Q: The target is a UspA domain-containing protein from Archaea, possibly just one domain of it: MYKKILIATDGSEHSEEAVRHGLTLAKRSSASVTALYVVEVTHPSRSIASPTSLLLKEQIEEHRELGKEIVEKVVQKGKEMGVDVEPVVAEGHPANEIIEHAKDHDLVVMGTLGRSGFSHLLVGSVAERVVRHAPIPVLVVRFKEHG

The starting design is a 94-residue minibinder: EEEEDSSFAELLEEFLRALRKGGRKVILVGPGKEDDKPPPYKIKAKGVSEEELLDMIAEAAERVAEAAKRGRPVFVIIDFDDFDDDDDFDFDDE

Backbone model:
């Protein structure tokens, strides 16, 4: 039985069903939940003080604020269902951050498509890396038909 | 085409290909190494209620947790698209 569930979400419509299924599973299992949003940080050039570096920092701050809103919505949904949810916003490579956080959990729940929305080329690239390398089971949810 | 075990890596590619083909699916994958040869479990769940689907997912999750405690990867795919009303998959559990 799972006691700590990690739900990775990017706030997209594609991840909403993963959030619903993860919260419902947590309720049935009396598990706590961590809602994780990862702000993707590729590699800002910190050795150069430039206008480009300032724009990257502003983008990161914007995504950090968006991530806060996203994980707080999961907290609110959890409260409505009687599920304890801890909101977490991390920075880094999405798959690596999910895998690192998974080490303290019993199950990862995630969707197949991200904010790119590109259906057939990179579907599940984060999910594939997580499934391949996570030290715990991974639940991947796909809810939308391809058109 | 002969009777052979699929590796974890081969099953993962098969499941990713299935995801790209479309439809509504849930995949539950336990941790494994490339050369592991887990049996896949494929479940058709057409026309089931959301409550029934969640029960099926919870059962699959428990099975994967048990296998993970023994160091055995497990693949489960639950296909709940309404397109194949007459198809029926059983767990071959003996």
């Amino acid at each position: 039985m799972y006691k700590k569930i990690l739900i990775a979400t990017d706030g997209s419509e594609h991840s909403e069903e993963a959030v619903r299924h993860g919260l419902t599973l947590a309720k049935r299992s009396s598990a706590s939940v961590t809602a994780l949003y990862v702000v993707e940080v590729t590699h800002p050039s910190r050795s150069i003080a430039s206008p480009t570096s300032l724009l990257l920092k502003e983008q990161i701050e914007e995504h950090r604020e968006l991530g806060k809103e996203i994980v707080e919505k999961v907290v609110q949904k959890g409260k409505e269902m009687g599920v304890d949810v801890e909101p977490v916003v991390a920075e880094g490579h999405p798959a690596n951050e999910i895998i690192e956080h998974a080490k303290d959990h019993d199950l990862v729940v995630m969707g197949t498509l991200g904010r790119s929305g590109f259906s057939h080329l990179l579907v599940g690239s984060v999910a594939e890396r997580v499934v391949r390398h996570a030290p715990i089971p991974v639940l991947v949810v796909r809810f939308k038909e391809h058109g | 085409e002969e009777e052979e075990d699929s590796s974890f890596a081969e099953l993962l590619e098969e499941f990713l290909r299935a995801l790209r083909k479309g439809g509504r699916k849930v995949i539950l994958v336990g941790p494994g190494k490339e050369d592991d040869k887990p049996p896949p479990y494929k479940i058709k769940a057409k026309g089931v209620s959301e409550e029934e689907l969640l029960d099926m997912i919870a059962e699959a999750a428990e099975r994967v947790a048990e296998a993970a405690k023994r160091g055995r990867p497990v693949f489960v795919i639950i296909d709940f698209d309404d397109f194949d009303d007459d198809d029926d998959f059983d767990f071959d559990d003996e």

Where do they meet?

A: Binder strand 1 runs alongside a target strand, with binder K25, I27 and V29 making backbone hydrogen bonds to target R142, V140 and V138. Binder helix 1 lies against target E128, V131 and R132, while helix 2 reaches target Y2, R20, T24 and R28. All structures and binding changes here are computational predictions, not observations. Each candidate is made from, and compared with, the best design so far, the incumbent.

Q: Binder A9, in helix 1, only grazes target R132. Does A9D reduce the predicted affinity?

A: No, predicted affinity seems steady, so the incumbent stays. D9 forms a salt bridge with target R132, and binder F15 gains contact with target V131, but these bring no evident benefit.

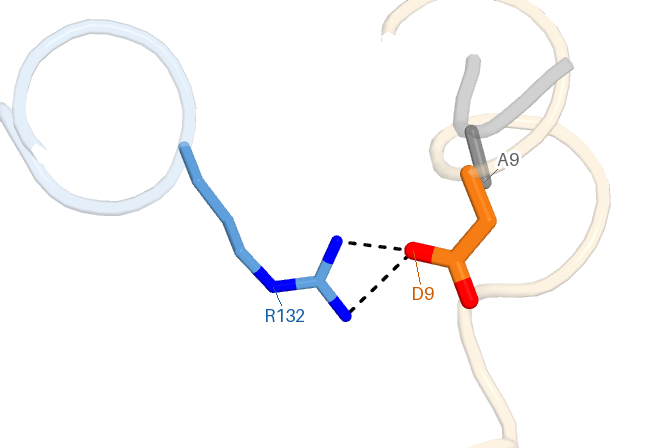
A9D is shown beside target R132, with the old side chain gray, the new one orange and the target residue blue. Dashes in these pictures mark polar contacts in a single prediction; the description keeps to bonds found in a majority of the models.

Q: In binder helix 2, L53 brushes target H21, and A61 rests against target Y2 and hydrogen-bonds to it through the backbone. Is L53W/A61E expected to increase affinity?

A: No; a large decrease is expected, and no reliable bound structure emerges. A bulky tryptophan or a charge placed against Y2 could be responsible, but the pair does not separate them.

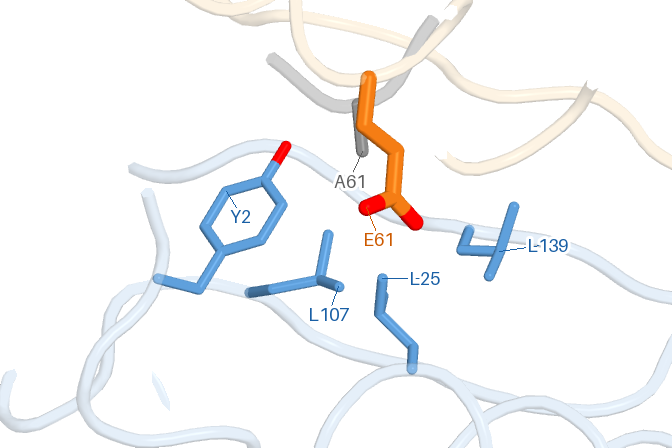
A61E is shown with target Y2, L25, L107 and L139.

Q: In binder helix 1, F8 lightly contacts target V131, and E13 sits near the like-charged target E128. What would you expect F8H/E13L to do to binding?

A: Probably weaken it greatly, according to the prediction. The binder's placement becomes uncertain, so contacts cannot explain why. Any relief of charge repulsion appears to be outweighed.

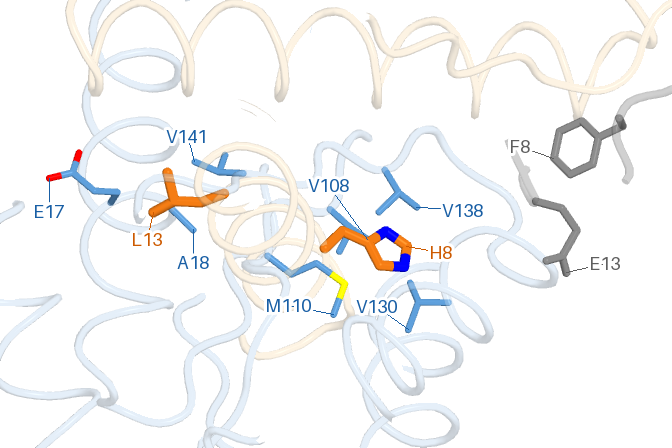
F8H/E13L is overlaid on the earlier design's pose, with target residues including E17, V130 and V138.

Q: In binder helix 2, E50 forms a salt bridge with target R20, and E62 just reaches target Y2. Would one expect E50A/E62V to bind less well than the incumbent?

A: Yes, much weaker binding is predicted, with no dependable pose. Alanine cannot keep the salt bridge, and valine suits helices less well than glutamate, so either might contribute.

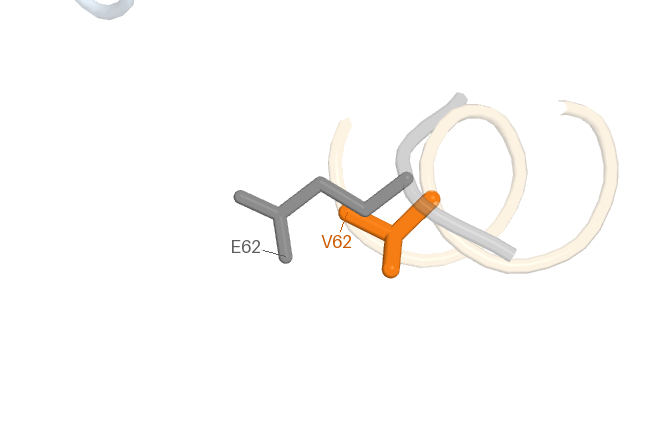
E62V is overlaid on the earlier design's pose, with no target residue near enough to draw.

Q: Binder R24, in a loop, leans on target F143, and binder L28, in strand 1, on target L139. Does R24Q/L28Q favour binding or disfavour it?

A: It strongly disfavours it in the model, leaving the complex ill defined. A polar amide may be a poor partner for L139, though R24Q could share the blame.

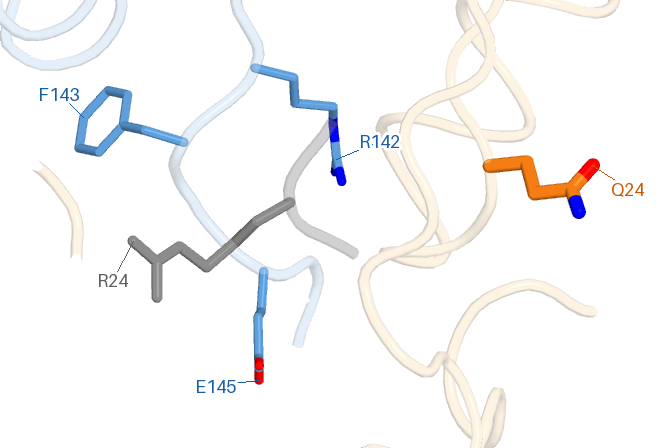
R24Q is overlaid on the earlier design's pose near target R142, F143 and E145.

Q: Binder L12, in helix 1, nestles against target V131 and R132. If L12F went in, would the complex be more or less stable?

A: Less stable, the model predicts, and it finds no convincing arrangement. Both side chains are hydrophobic, so the larger, rigid ring probably fits this spot less well.

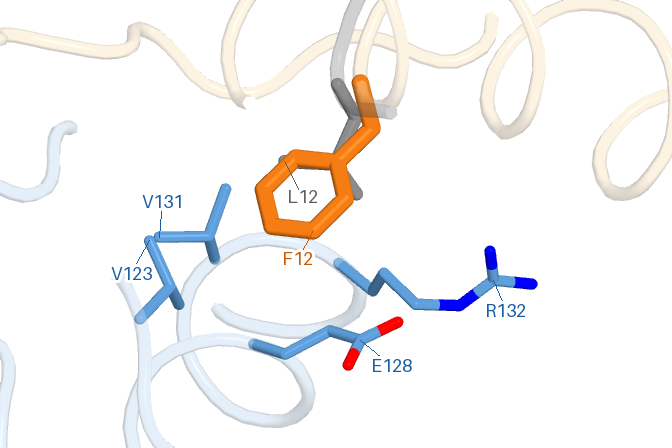
L12F is shown with target V123, E128, V131 and R132.

Q: Binder V29, in strand 1, touches target V131 and pairs with the backbone of target V138. Does V29I reduce affinity?

A: Yes, predicted affinity seems to decrease. The substitution adds just one carbon, and without a trustworthy pose the cause is unclear.

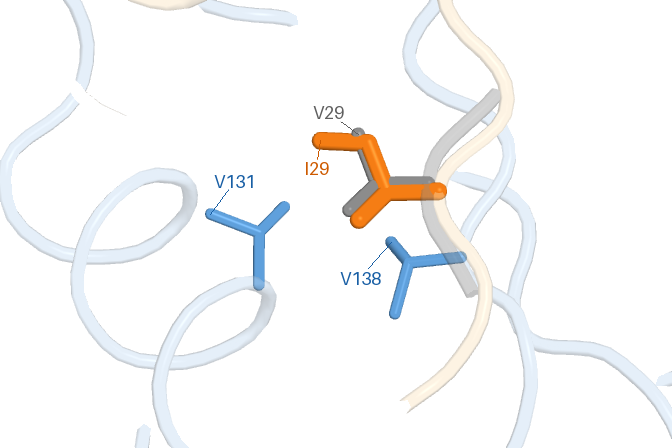
V29I is shown with target V131 and V138.

Q: Binder R20, in helix 1, contacts target V123, while binder P31, in a loop, sits against target P135, I136 and P137. Is R20Q/P31A expected to increase affinity?

A: No; a steep decrease is expected, and the docking is uncertain. Losing proline's packing and rigidity is a plausible cause, but so is losing arginine's reach and charge.

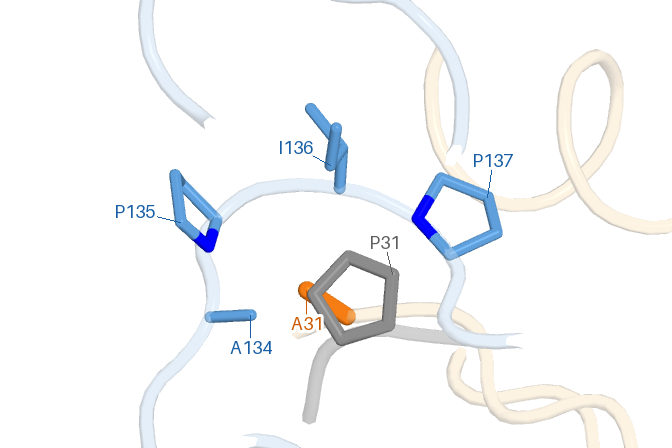
P31A is shown with target A134, P135, I136 and P137.

Q: Binder L12 meets target V131 and R132, and binder L28 meets target L139. What would you expect from L12F/L28M?

A: Much weaker binding is expected, with no settled pose in the model. The predicted loss exceeds that of L12F alone, suggesting that flexible methionine adds a cost beside L139.

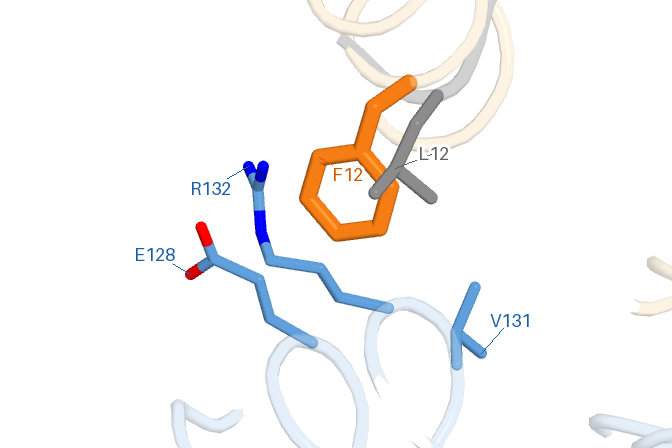
L12F is shown with target E128, V131 and R132.

Q: Binder I27, in strand 1, pairs with the backbone of target V140, and binder A58, in helix 2, skims target L25. Would one expect I27M/A58M to bind less well?

A: Yes, far weaker binding is predicted, and the binder cannot be placed with confidence. The strand loses a beta-branched residue that suits its shape, and position 58 may lack room, but neither effect is isolated. The starting design remains the incumbent.

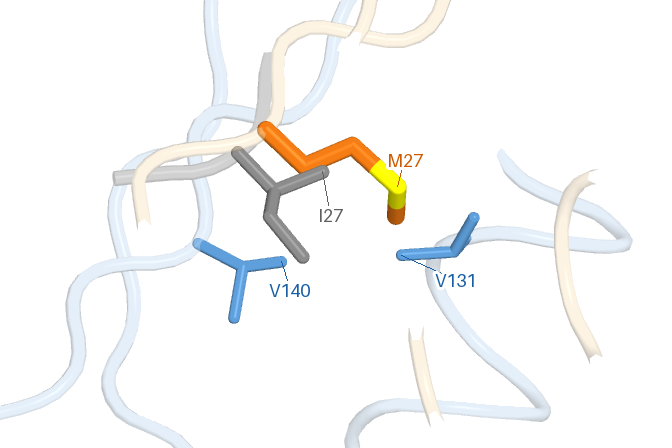
I27M is shown with target V131 and V140.

Q: Binder R24 lies against target F143. Does R24N favour binding or disfavour it?

A: It favours it in the prediction, and this candidate becomes the incumbent. N24 hydrogen-bonds to the backbone of target K144, and binder F15 gains contact with target V140. The short amide seems well placed to meet that backbone. The earlier glutamine came with L28Q, so it offers no clean comparison.

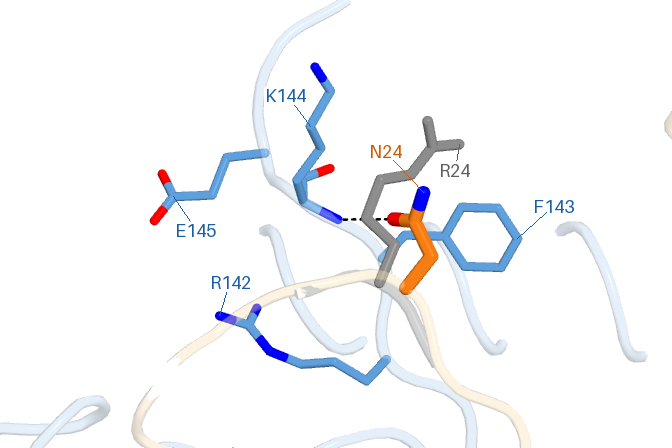
R24N is shown with target R142, F143, K144 and E145.

Q: Binder N24 now bonds to the backbone of target K144. With N24Y, would the complex be more or less stable?

A: Much less stable, by prediction, with no clear binding geometry. Tyrosine probably cannot reproduce the short amide's hydrogen bond and may crowd the loop. N24 stays.

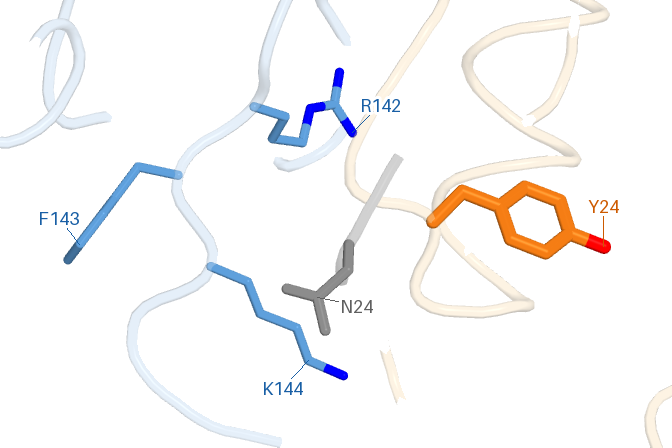
N24Y is shown with target R142, F143 and K144.

Q: In binder helix 2, L54 rests on target T24, and K69 has no consistent target contact. Does L54Q/K69E reduce affinity?

A: No, predicted affinity seems to increase, and both substitutions enter the incumbent. Q54 keeps the contact with target T24 and adds a hydrogen bond to target H21, while binder A68 now meets target P137. Glutamine may suit these polar neighbours better than leucine. E69 makes no steady contact, but its reversed charge could still contribute.

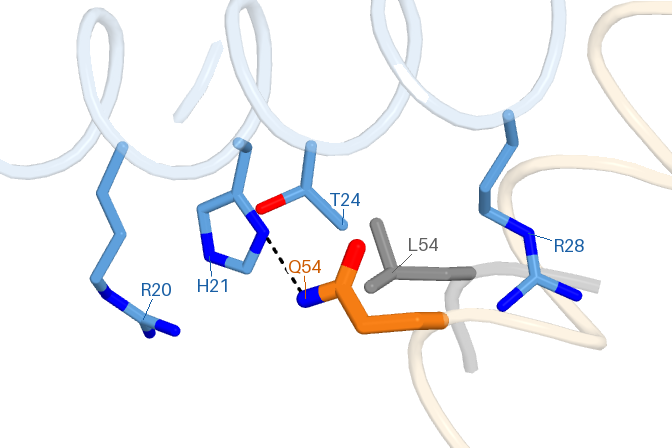
L54Q is shown with target R20, H21, T24 and R28.

Q: Binder A61 now touches target Y2 and L25, and keeps its backbone hydrogen bond to Y2. Is A61M expected to increase affinity?

A: No; a large decrease is expected. M61 retains those contacts and also reaches target L107, so lost contacts do not explain it. Crowding is a reasonable inference, and would also fit the candidate containing A61E.

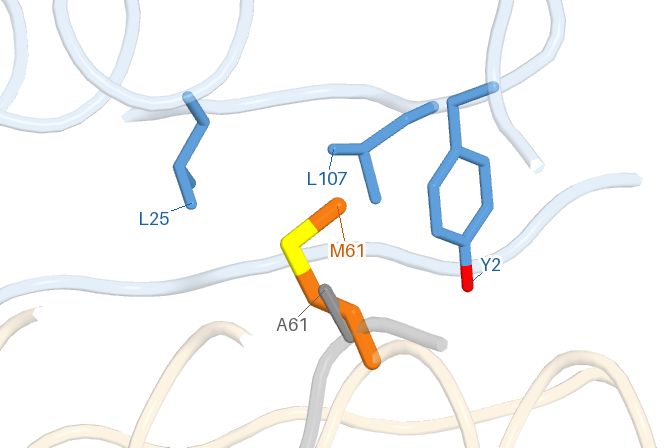
A61M is shown with target Y2, L25 and L107.

Q: In the incumbent, neither binder F8 in helix 1 nor binder D85 in a loop holds a steady target contact. What would you expect F8L/D85E to do to binding, if anything?

A: Probably nothing, the model suggests, and neither is carried forward. L8 only brushes target R132, and E85 finds no lasting partner. These conservative changes seem peripheral to the interface.

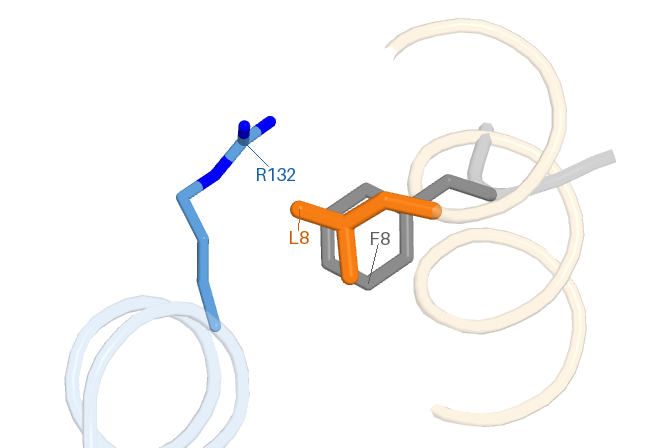
F8L is shown with target R132.

Q: Binder K25, in strand 1, pairs with the backbone of target R142. Binder Q54 hydrogen-bonds to target H21 and touches target T24. Would one expect K25R/Q54L to bind less well?

A: Yes, weaker binding is predicted, so the incumbent stands. R25 preserves the backbone pairing, and binder V26 gains contact with target V141. L54 lies against target H21 and T24 but cannot make the hydrogen bond. That loss is a likely cause, although K25R cannot be excluded.

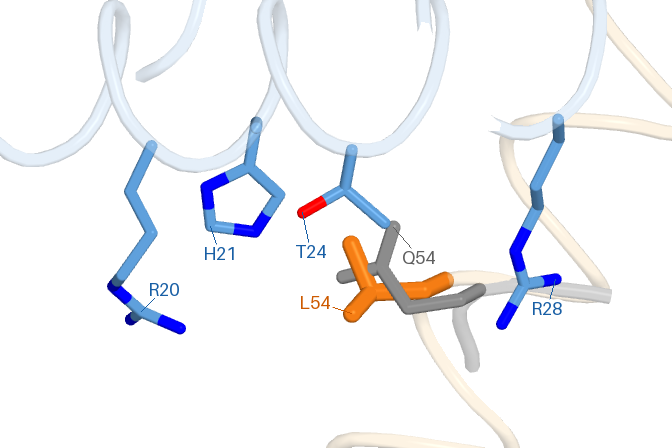
Q54L is shown with target R20, H21, T24 and R28.

Q: In binder strand 1, V29 contacts target V131 and pairs with target V138, while G30 scarcely reaches target P137. Does V29I/G30S favour binding or disfavour it?

A: It is predicted to favour it, and both substitutions join the incumbent. I29 keeps valine's contacts, and S30 settles against target P137. Binder D82 gains a salt bridge with target K144, while binder L19 loses its backbone hydrogen bond to target R142. Serine's added contact may be what helps, since V29I alone fares worse, but that comparison uses the starting design, so the credit is uncertain.

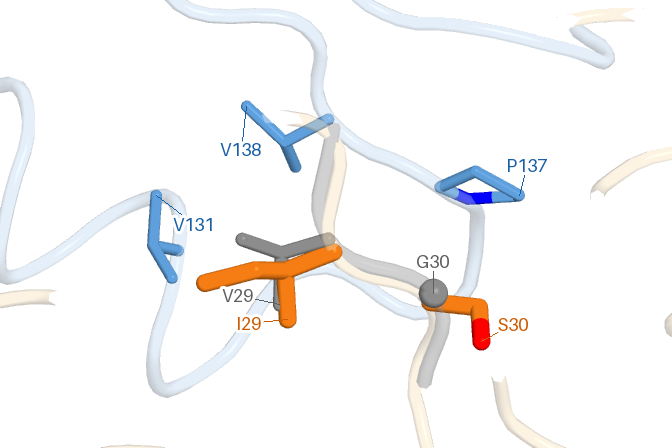
V29I/G30S is shown with target V131, P137 and V138.

Q: Binder F15, in helix 1, now lacks a steady target contact, and binder Q54 lies against target H21 and T24. With F15Y/Q54L, would the complex be more or less stable?

A: Less stable in the model, so neither is kept. Y15 meets target V131, L54 touches the same residues as glutamine, and binder L19 regains its bond to target R142. The contacts do not explain the decline. Both candidates restoring L54 fare worse, which hints at a preference for glutamine, but its hydrogen bond to H21 is absent from this incumbent and cannot be the whole reason.

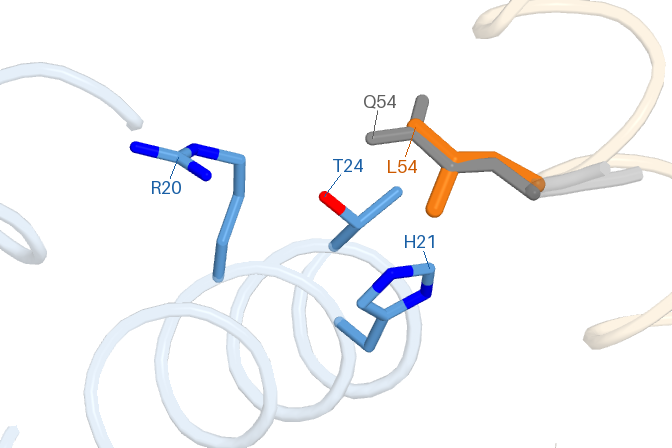
Q54L is shown with target R20, H21 and T24.

Q: Which design is best overall?

A: The one carrying R24N/V29I/G30S/L54Q/K69E, which has a confidently modelled interface and is predicted to bind far better than the start: EEEEDSSFAELLEEFLRALRKGGNKVILISPGKEDDKPPPYKIKAKGVSEEELQDMIAEAAERVAEAAERGRPVFVIIDFDDFDDDDDFDFDDE

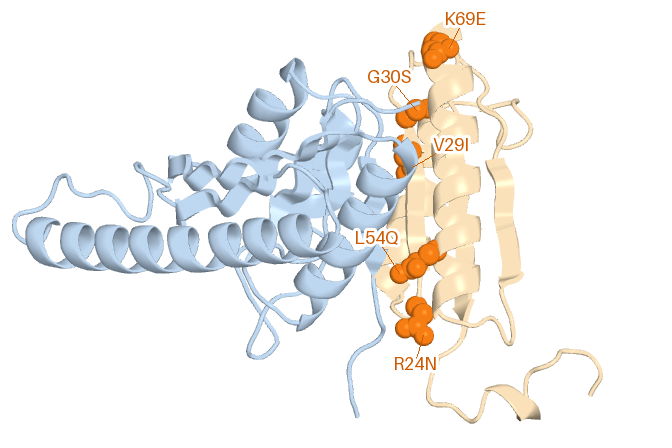
The whole final complex is shown with the target pale blue, the binder pale orange and the side chains that differ from the start as orange spheres.

Q: What does this target want from a binder?

A: The predictions favour a strand paired with target V138, V140 and R142 through binder positions 29, 27 and 25, and hydrophobic side chains from 26 to 29, including leucine against target L139. At one end they favour a short amide, binder N24, by the backbone of target K144. At the other, they favour binder I29 and S30 together, with P31 retained against the target's P135 to P137 loop.

In helix 1, leucine is preferred to phenylalanine at binder position 12. In helix 2, the favoured design has polar Q54 beside target H21 and T24, small A61 against target Y2 and L25, and acidic E50 and D55 facing target R20 and R28. Several of these preferences rest on paired substitutions, and that for D55 on its contact alone.

The clearest things to avoid are aromatic rings at binder positions 12 and 24 and a long side chain at 61. Extra contacts alone do not ensure better predicted binding, as A9D and A61M show.